Client: The site on RsfS, a ribosomal silencing factor from Calorimonas adulescens, mixes aromatic and aliphatic side chains with charged groups and exposed backbone. How does a 66-residue minibinder cover the oily parts while satisfying the polar ones?

The target sequence is: MVDNPLEIAQCIADVMEDKKAEDIVILEIKDLTVIADYFVICTGKNATHVSSICDSIQEKMEENGIKVGHIEGLRSNNWILMDYGSVVAHIFSPADRGFYNLDRIWADAKRLSYK

The starting binder is: MSEAEEMEAEFEELVKQAPPEQREILSGLLKLFRRKAKRIKEKGKVAQLLRYLKILLEIGKPAARQ

Folding the sequences together gives this model.
């Protein structure tokens, strides 16, 4: 039930919204790259907020029986990458969100509404 | 050396040239690629692999030149 990639992406985005993350986007990339089916992207206000969002995603996903495979970026908390296999979450600081501009790089990706 | 291997090596060099703060996450992107690429090569999806490598280079080049 909660194990298809889209539902996983939506669950992660719901946590991001609950934690007051900004600029939350779900990108459908399964036909564009081999890395994942979806990216879920948000911006935290600062490194502490970025870390808090990451912790909350892990807690919620484990309640659903889903353990993260790998996490990158925990030393600086300026950009955290959470690899859930078919879904990859990206949590950015404001400066890194603008600089790397994954939204522009993936402009061809379908953006999904979440609620 | 295949085209994919050449592009991966180019990205790895860009990671090494990047400022220390950016190097952590760029190295993380390389690790993500390597974890996924092995399985995808086994399924013969070379075009998608090359497409992602081009994106990695697009991310890495501006970072390395800061």
């Amino acid at each position: 039930m909660v194990d298809n990639p889209l539902e996983i992406a939506q669950c992660i985005a719901d946590v991001m919204e609950d934690k007051k993350a900004e600029d939350i986007v779900i990108l459908e990339i399964k036909d564009l790259t081999v890395i994942a089916d979806y990216f879920v992207i948000c911006t935290g206000k600062n490194a502490t907020h970025v870390s808090s969002i990451c912790d909350s995603i892990q807690e919620k996903m484990e309640e659903n029986g889903i353990k993260v495979g790998h996490i990158e970026g925990l030393r600086s908390n300026n950009w955290i990458l959470m690899d859930y296999g078919s879904v990859v979450a990206h949590i950015f600081s404001p400066a890194d969100r603008g600089f790397y501009n994954l939204d522009r790089i993936w402009a061809d990706a379908k953006r999904l509404s979440y609620k | 050396m295949s085209e994919a291997e050449e592009m991966e090596a180019e990205f790895e060099e860009l990671v090494k040239q990047a400022p220390p703060e950016q190097r952590e996450i760029l190295s993380g992107l390389l690790k993500l690629f390597r974890r996924k690429a092995k399985r995808i090569k086994e399924k013969g999806k070379v075009a998608q692999l090359l497409r992602y490598l081009k994106i990695l280079l697009e991310i890495g080049k501006p970072a390395a030149r800061q």

Consultant: Mainly through its second and third helices. Everything I say about binding comes from computed structures, with no laboratory measurement behind it. Each candidate is compared with the template, the best design up to that point.

Client: Take L to I at position 29, in the second helix. The leucine rests against target W79 and L81.

Consultant: Predicted binding is weaker, and the candidate cannot be placed reliably on the target. With no contacts to read, I can only suggest that isoleucine's branch near the backbone fits this spot or the helix less well.

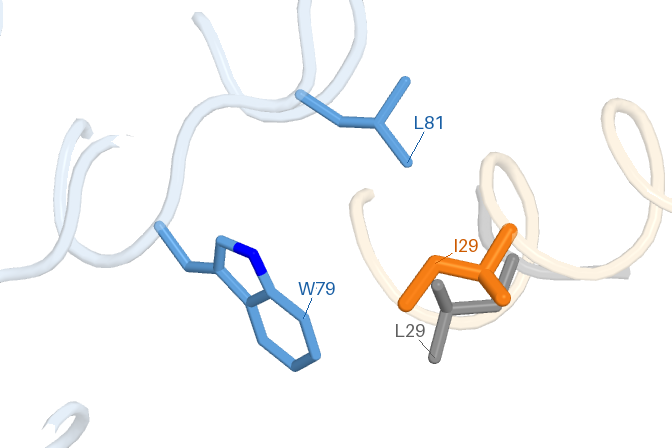
L to I at position 29 beside target W79 and L81, with the old side chain gray, the new one orange and target residues blue. In every panel, a dashed line is a polar contact in that particular model; the text goes by what most predictions agree on, which may be fewer bonds.

Client: What about K to E at position 45, a loop residue with no lasting hold on the target?

Consultant: Predicted affinity is about the same. The glutamate only grazes target V34. Binder Q48 gains a hydrogen bond to the V34 backbone while binder R51 loses its salt bridge to target D108, so the shifts may cancel.

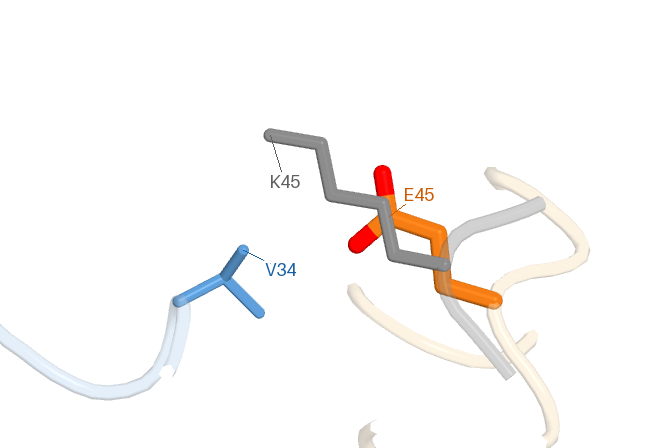
K to E at position 45, with target V34.

Client: And R to H at position 35? That second-helix arginine lies against target H70 and pairs with D83.

Consultant: This gives weaker predicted binding and no trustworthy docked arrangement. Histidine is shorter and mostly neutral, so it probably cannot replace the salt bridge.

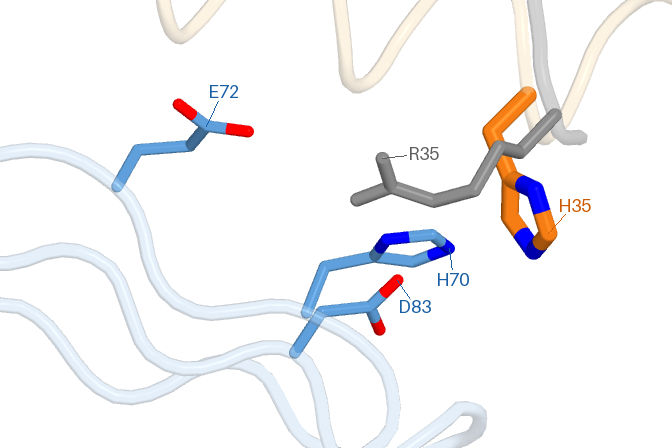
R to H at position 35, with target H70, E72 and D83.

Client: Consider P to K at position 62, in the third helix, where proline just brushes target F99.

Consultant: Predicted affinity is much higher, and this becomes the template. The lysine lies along F99 and hydrogen bonds to its backbone, while binder Q22 gains hydrogen bonds to target D96 and Y100. Lysine's reach probably helps, and removing proline may also steady the helix.

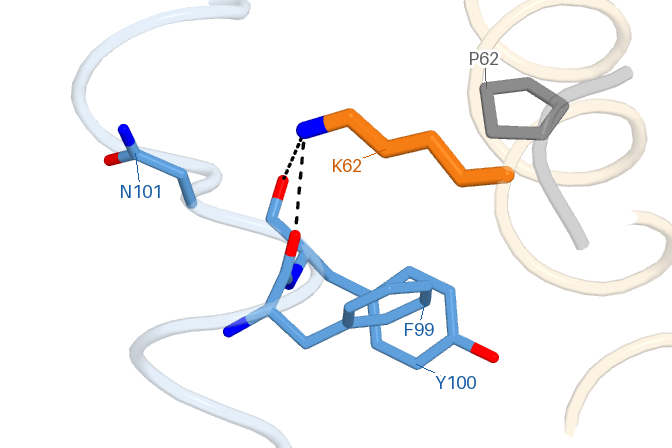
P to K at position 62, with target F99, Y100 and N101.

Client: How does K to W at position 36 fare? This second-helix lysine touches target I35, pairs with D83 and hydrogen bonds to the G85 backbone.

Consultant: Predicted binding weakens. Tryptophan instead meets target L32, F39 and W106 and hydrogen bonds to D37, while binder E24 loses its contacts with target G73 and R75. The ring seems to displace the binder, besides giving up a charge suited to D83.

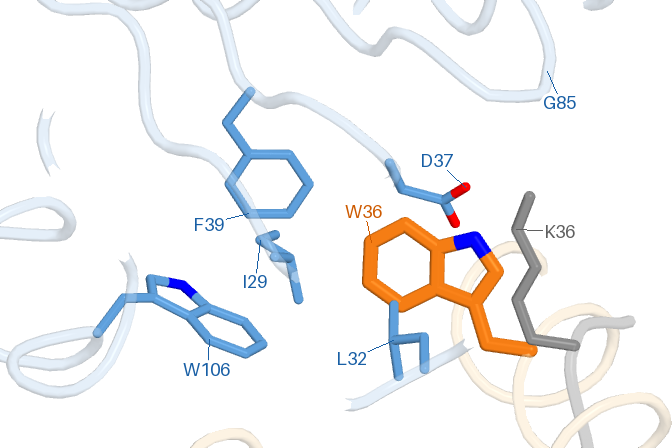
K to W at position 36, with the old binder overlaid on the new pose and target L32, D37, F39, G85 and W106 among the residues drawn.

Client: What of I to Y at position 25? The isoleucine, on the second helix, nestles against target E72, G73, W79 and L81.

Consultant: Predicted affinity is far lower. Tyrosine keeps only W79, and binder L29 loses its own contact with that ring. New salt bridges from binder K31 and R35 to target E72 do not compensate. The spot probably needs a compact, nonpolar side chain.

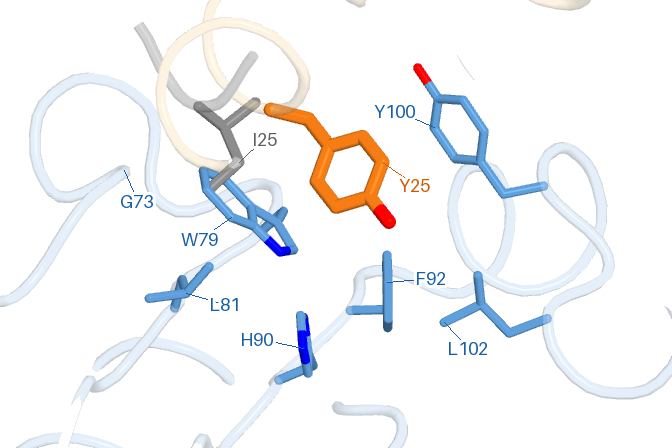
I to Y at position 25, with target residues including G73, W79, L81 and Y100.

Client: Suppose we take E to K at position 58, where the third helix skims target I105.

Consultant: There is little change in predicted binding. The lysine finds no consistent partner, suggesting that charge matters little at this edge.

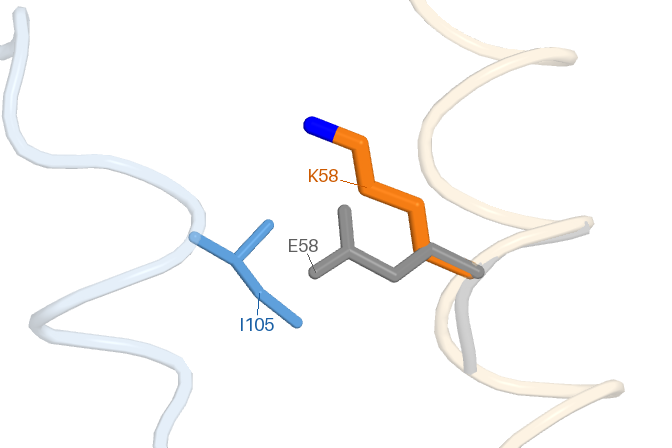
E to K at position 58, with target I105.

Client: What about I to E at position 25, again replacing the isoleucine against target E72, G73, W79 and L81?

Consultant: Predicted binding is much weaker. Glutamate touches W79 and hydrogen bonds to target Y100, but sits near the like charge of D96, which loses its bond to binder Q22. Repulsion may contribute, though the problem shared with tyrosine is probably the loss of isoleucine's snug fit.

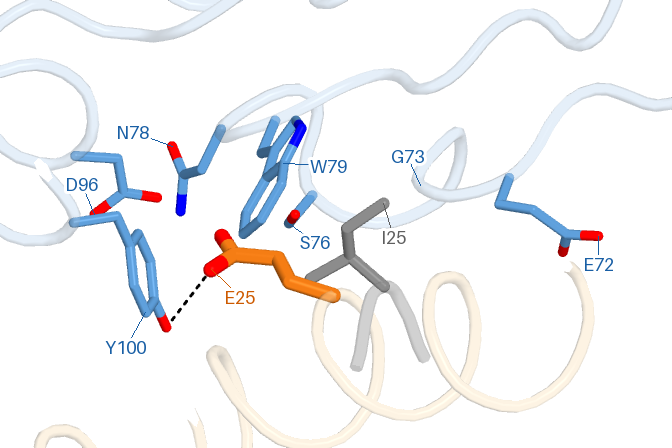
I to E at position 25, with target residues including E72, W79, D96 and Y100.

Client: And I to A at position 55? That third-helix isoleucine leans on target I105 and W106.

Consultant: Predicted affinity rises, so the substitution joins the template. Alanine keeps only W106, but binder R51 gains a hydrogen bond to the target's I105 backbone, and binder Q48 reaches target L32 and T33. A smaller side chain may let the helix settle closer.

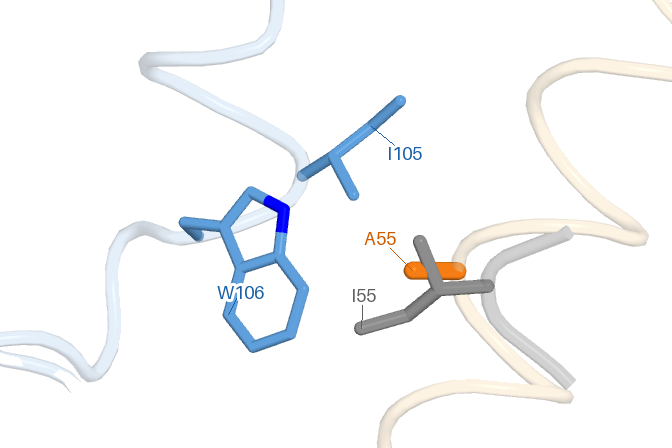
I to A at position 55, with target I105 and W106.

Client: How about K to R at position 31, on the second helix, in glancing contact with target E72?

Consultant: Predicted affinity stays roughly level. Arginine forms a salt bridge with E72, while binder I25 loses contact with target L81. An exposed ion pair may add little when water solvates both partners well.

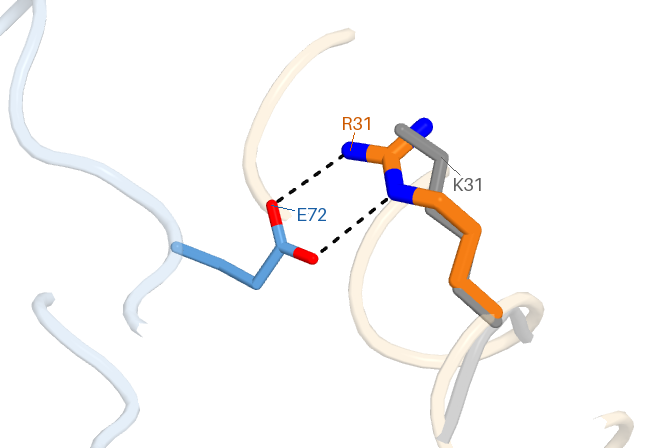
K to R at position 31, with target E72.

Client: Take F to A at position 33, where a ring on the same helix rests on target I35.

Consultant: Predicted binding is essentially unchanged. Alanine hardly reaches I35, although binder K36 gains a hydrogen bond to that residue's backbone. The ring appears dispensable, but the template retains it.

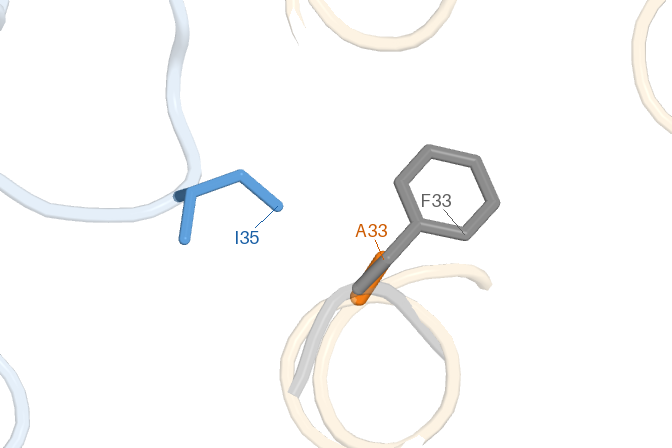
F to A at position 33, with target I35.

Client: What about L to F at position 32 of the binder? This second-helix leucine contacts target I35, D83 and V88.

Consultant: The candidate shows stronger predicted binding and becomes the template. Phenylalanine keeps those partners and adds target L81, probably filling the largely nonpolar patch more completely. Binder E24 also rearranges, gaining a salt bridge to target R75 and hydrogen bonds to the L74 and S76 backbone.

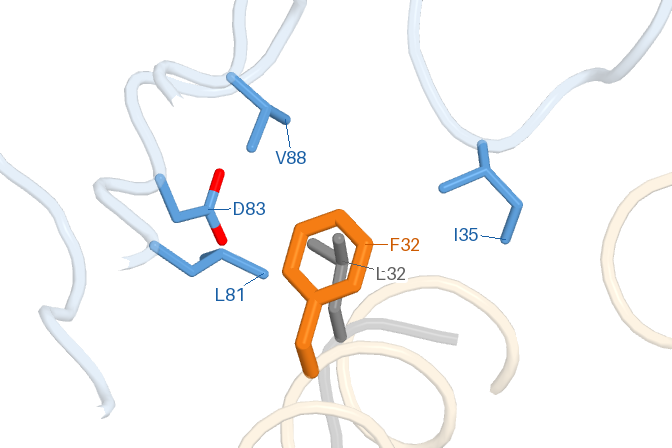
L to F at binder position 32, with target I35, L81, D83 and V88.

Client: And S to T at position 2, near the binder's amino terminus, with no regular target contact?

Consultant: It makes no clear difference to predicted affinity. Threonine also stays out of the interface. Binder E24 loses its salt bridge to target R75, for no evident reason.

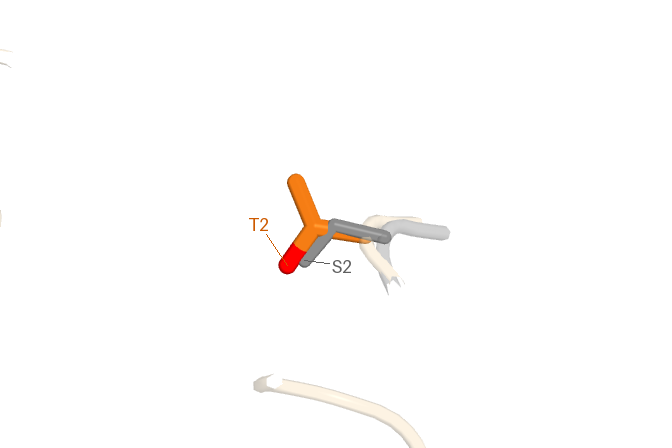
S to T at position 2, with no target residue near enough to draw.

Client: Consider E to Y at position 24. This second-helix glutamate touches target G73, pairs with R75 and hydrogen bonds to the backbone of L74, R75 and S76.

Consultant: Predicted binding holds about steady. Tyrosine lies against G73 and R75 without any of those polar bonds. Either the ring compensates or the bonds are worth little beyond the cost of shedding water.

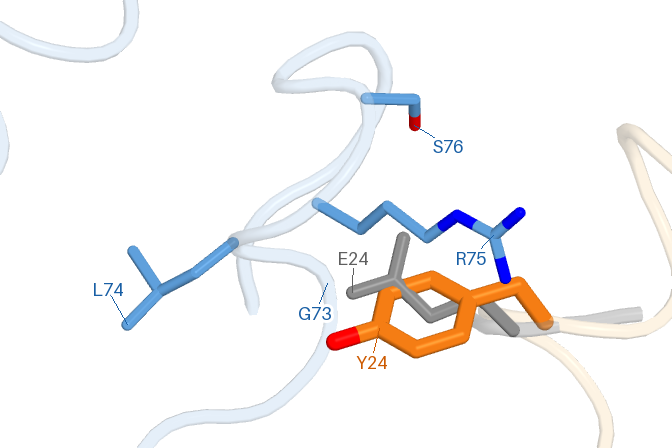
E to Y at position 24, with target G73, L74, R75 and S76.

Client: What happens with A to W at position 55, where the template's alanine touches target W106?

Consultant: Predicted affinity drops sharply. Tryptophan reaches target F39, W79, L102, I105 and W106, but binder I59 loses contact with L102. With alanine ahead of both isoleucine and tryptophan, I infer that bulk here props the helix out of its best position.

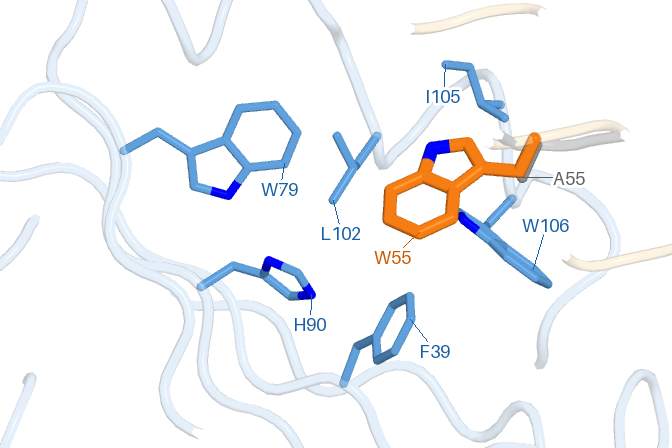
A to W at position 55, with target residues including F39, W79, L102, I105 and W106.

Client: How about L to I at position 49, a third-helix residue lightly touching target V34 and I35?

Consultant: Predicted affinity is lower. Isoleucine makes no persistent target contact. Losing so faint a touch hardly explains the result, so the cause may lie within the binder's own fold.

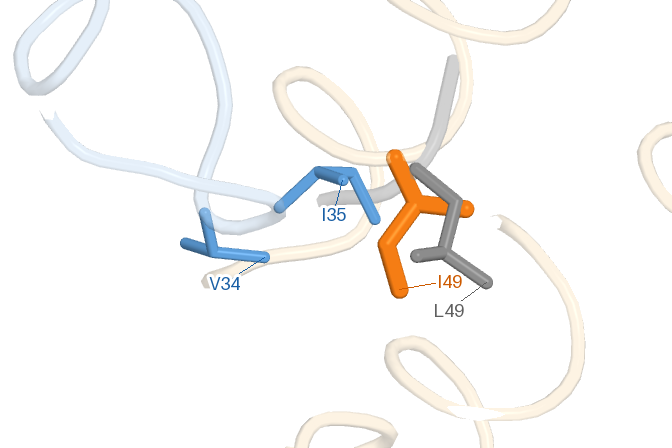
L to I at position 49, with target V34 and I35.

Client: And I to G at position 59? This third-helix isoleucine sits among target W79, Y100, L102 and I105.

Consultant: The result is far weaker predicted binding. Glycine holds none of them, and binder Q22 and Q48 lose their packing against target Y100 and V34, respectively. Removing the side chain probably strips out a hydrophobic anchor and loosens the helix.

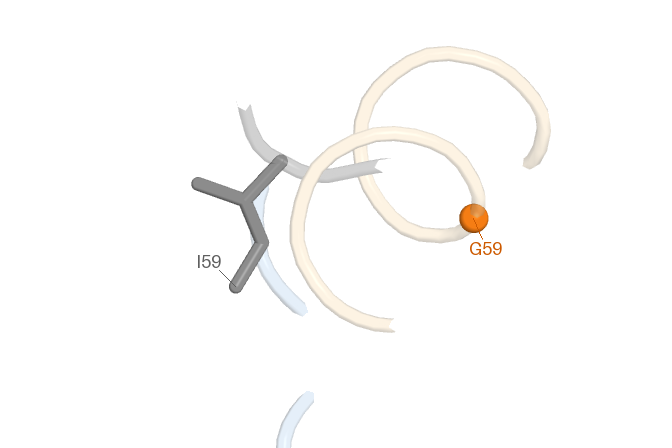
I to G at position 59, with the old binder overlaid on the new pose and no target residue near enough to draw.

Client: What about Y to W at position 52, where the third helix meets target I35 and W106?

Consultant: Predicted binding is weaker. Tryptophan keeps both and adds target F39, so the contacts alone do not account for it. The larger ring may simply be a strained fit.

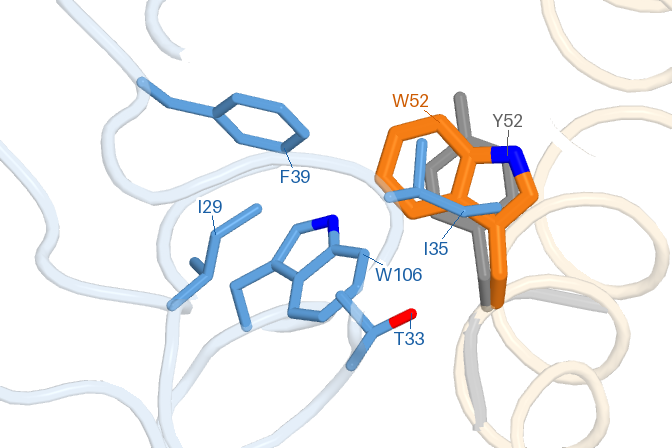
Y to W at position 52, with target residues including I35, F39 and W106.

Client: Which design comes out best overall?

Consultant: The one carrying P to K at position 62, I to A at position 55 and L to F at position 32. Its predicted affinity is much higher than the starting binder's, and its interface is modelled with confidence.

Its sequence is: MSEAEEMEAEFEELVKQAPPEQREILSGLLKFFRRKAKRIKEKGKVAQLLRYLKALLEIGKKAARQ

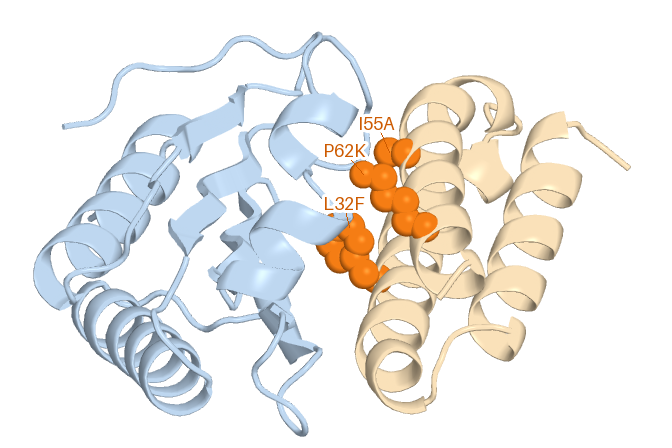
The final complex, with the target pale blue, the binder pale orange and side chains that differ from the start shown as orange spheres.

Client: So what does this target want from a binder?

Consultant: The predictions favor well-fitted nonpolar side chains at the center: binder I25 and L29 against target W79, binder F32 over target I35, L81 and V88, and binder I59 among target W79, Y100, L102 and I105. Beside target W106, they prefer a small residue at binder position 55 and tyrosine over tryptophan at 52. They also favor long, positive side chains, with binder R35 and K36 pairing with target D83, and binder K62 reaching the backbone of target F99 and Y100.

Binder positions 2, 24, 31, 33, 45 and 58 tolerate the substitutions tried, with no clear predicted gain. The predictions argue against tryptophan at 36, 52 or 55, tyrosine or glutamate at 25, histidine at 35, glycine at 59, and isoleucine in place of leucine at 29 or 49. On this surface, they reward a good fit more than extra contact.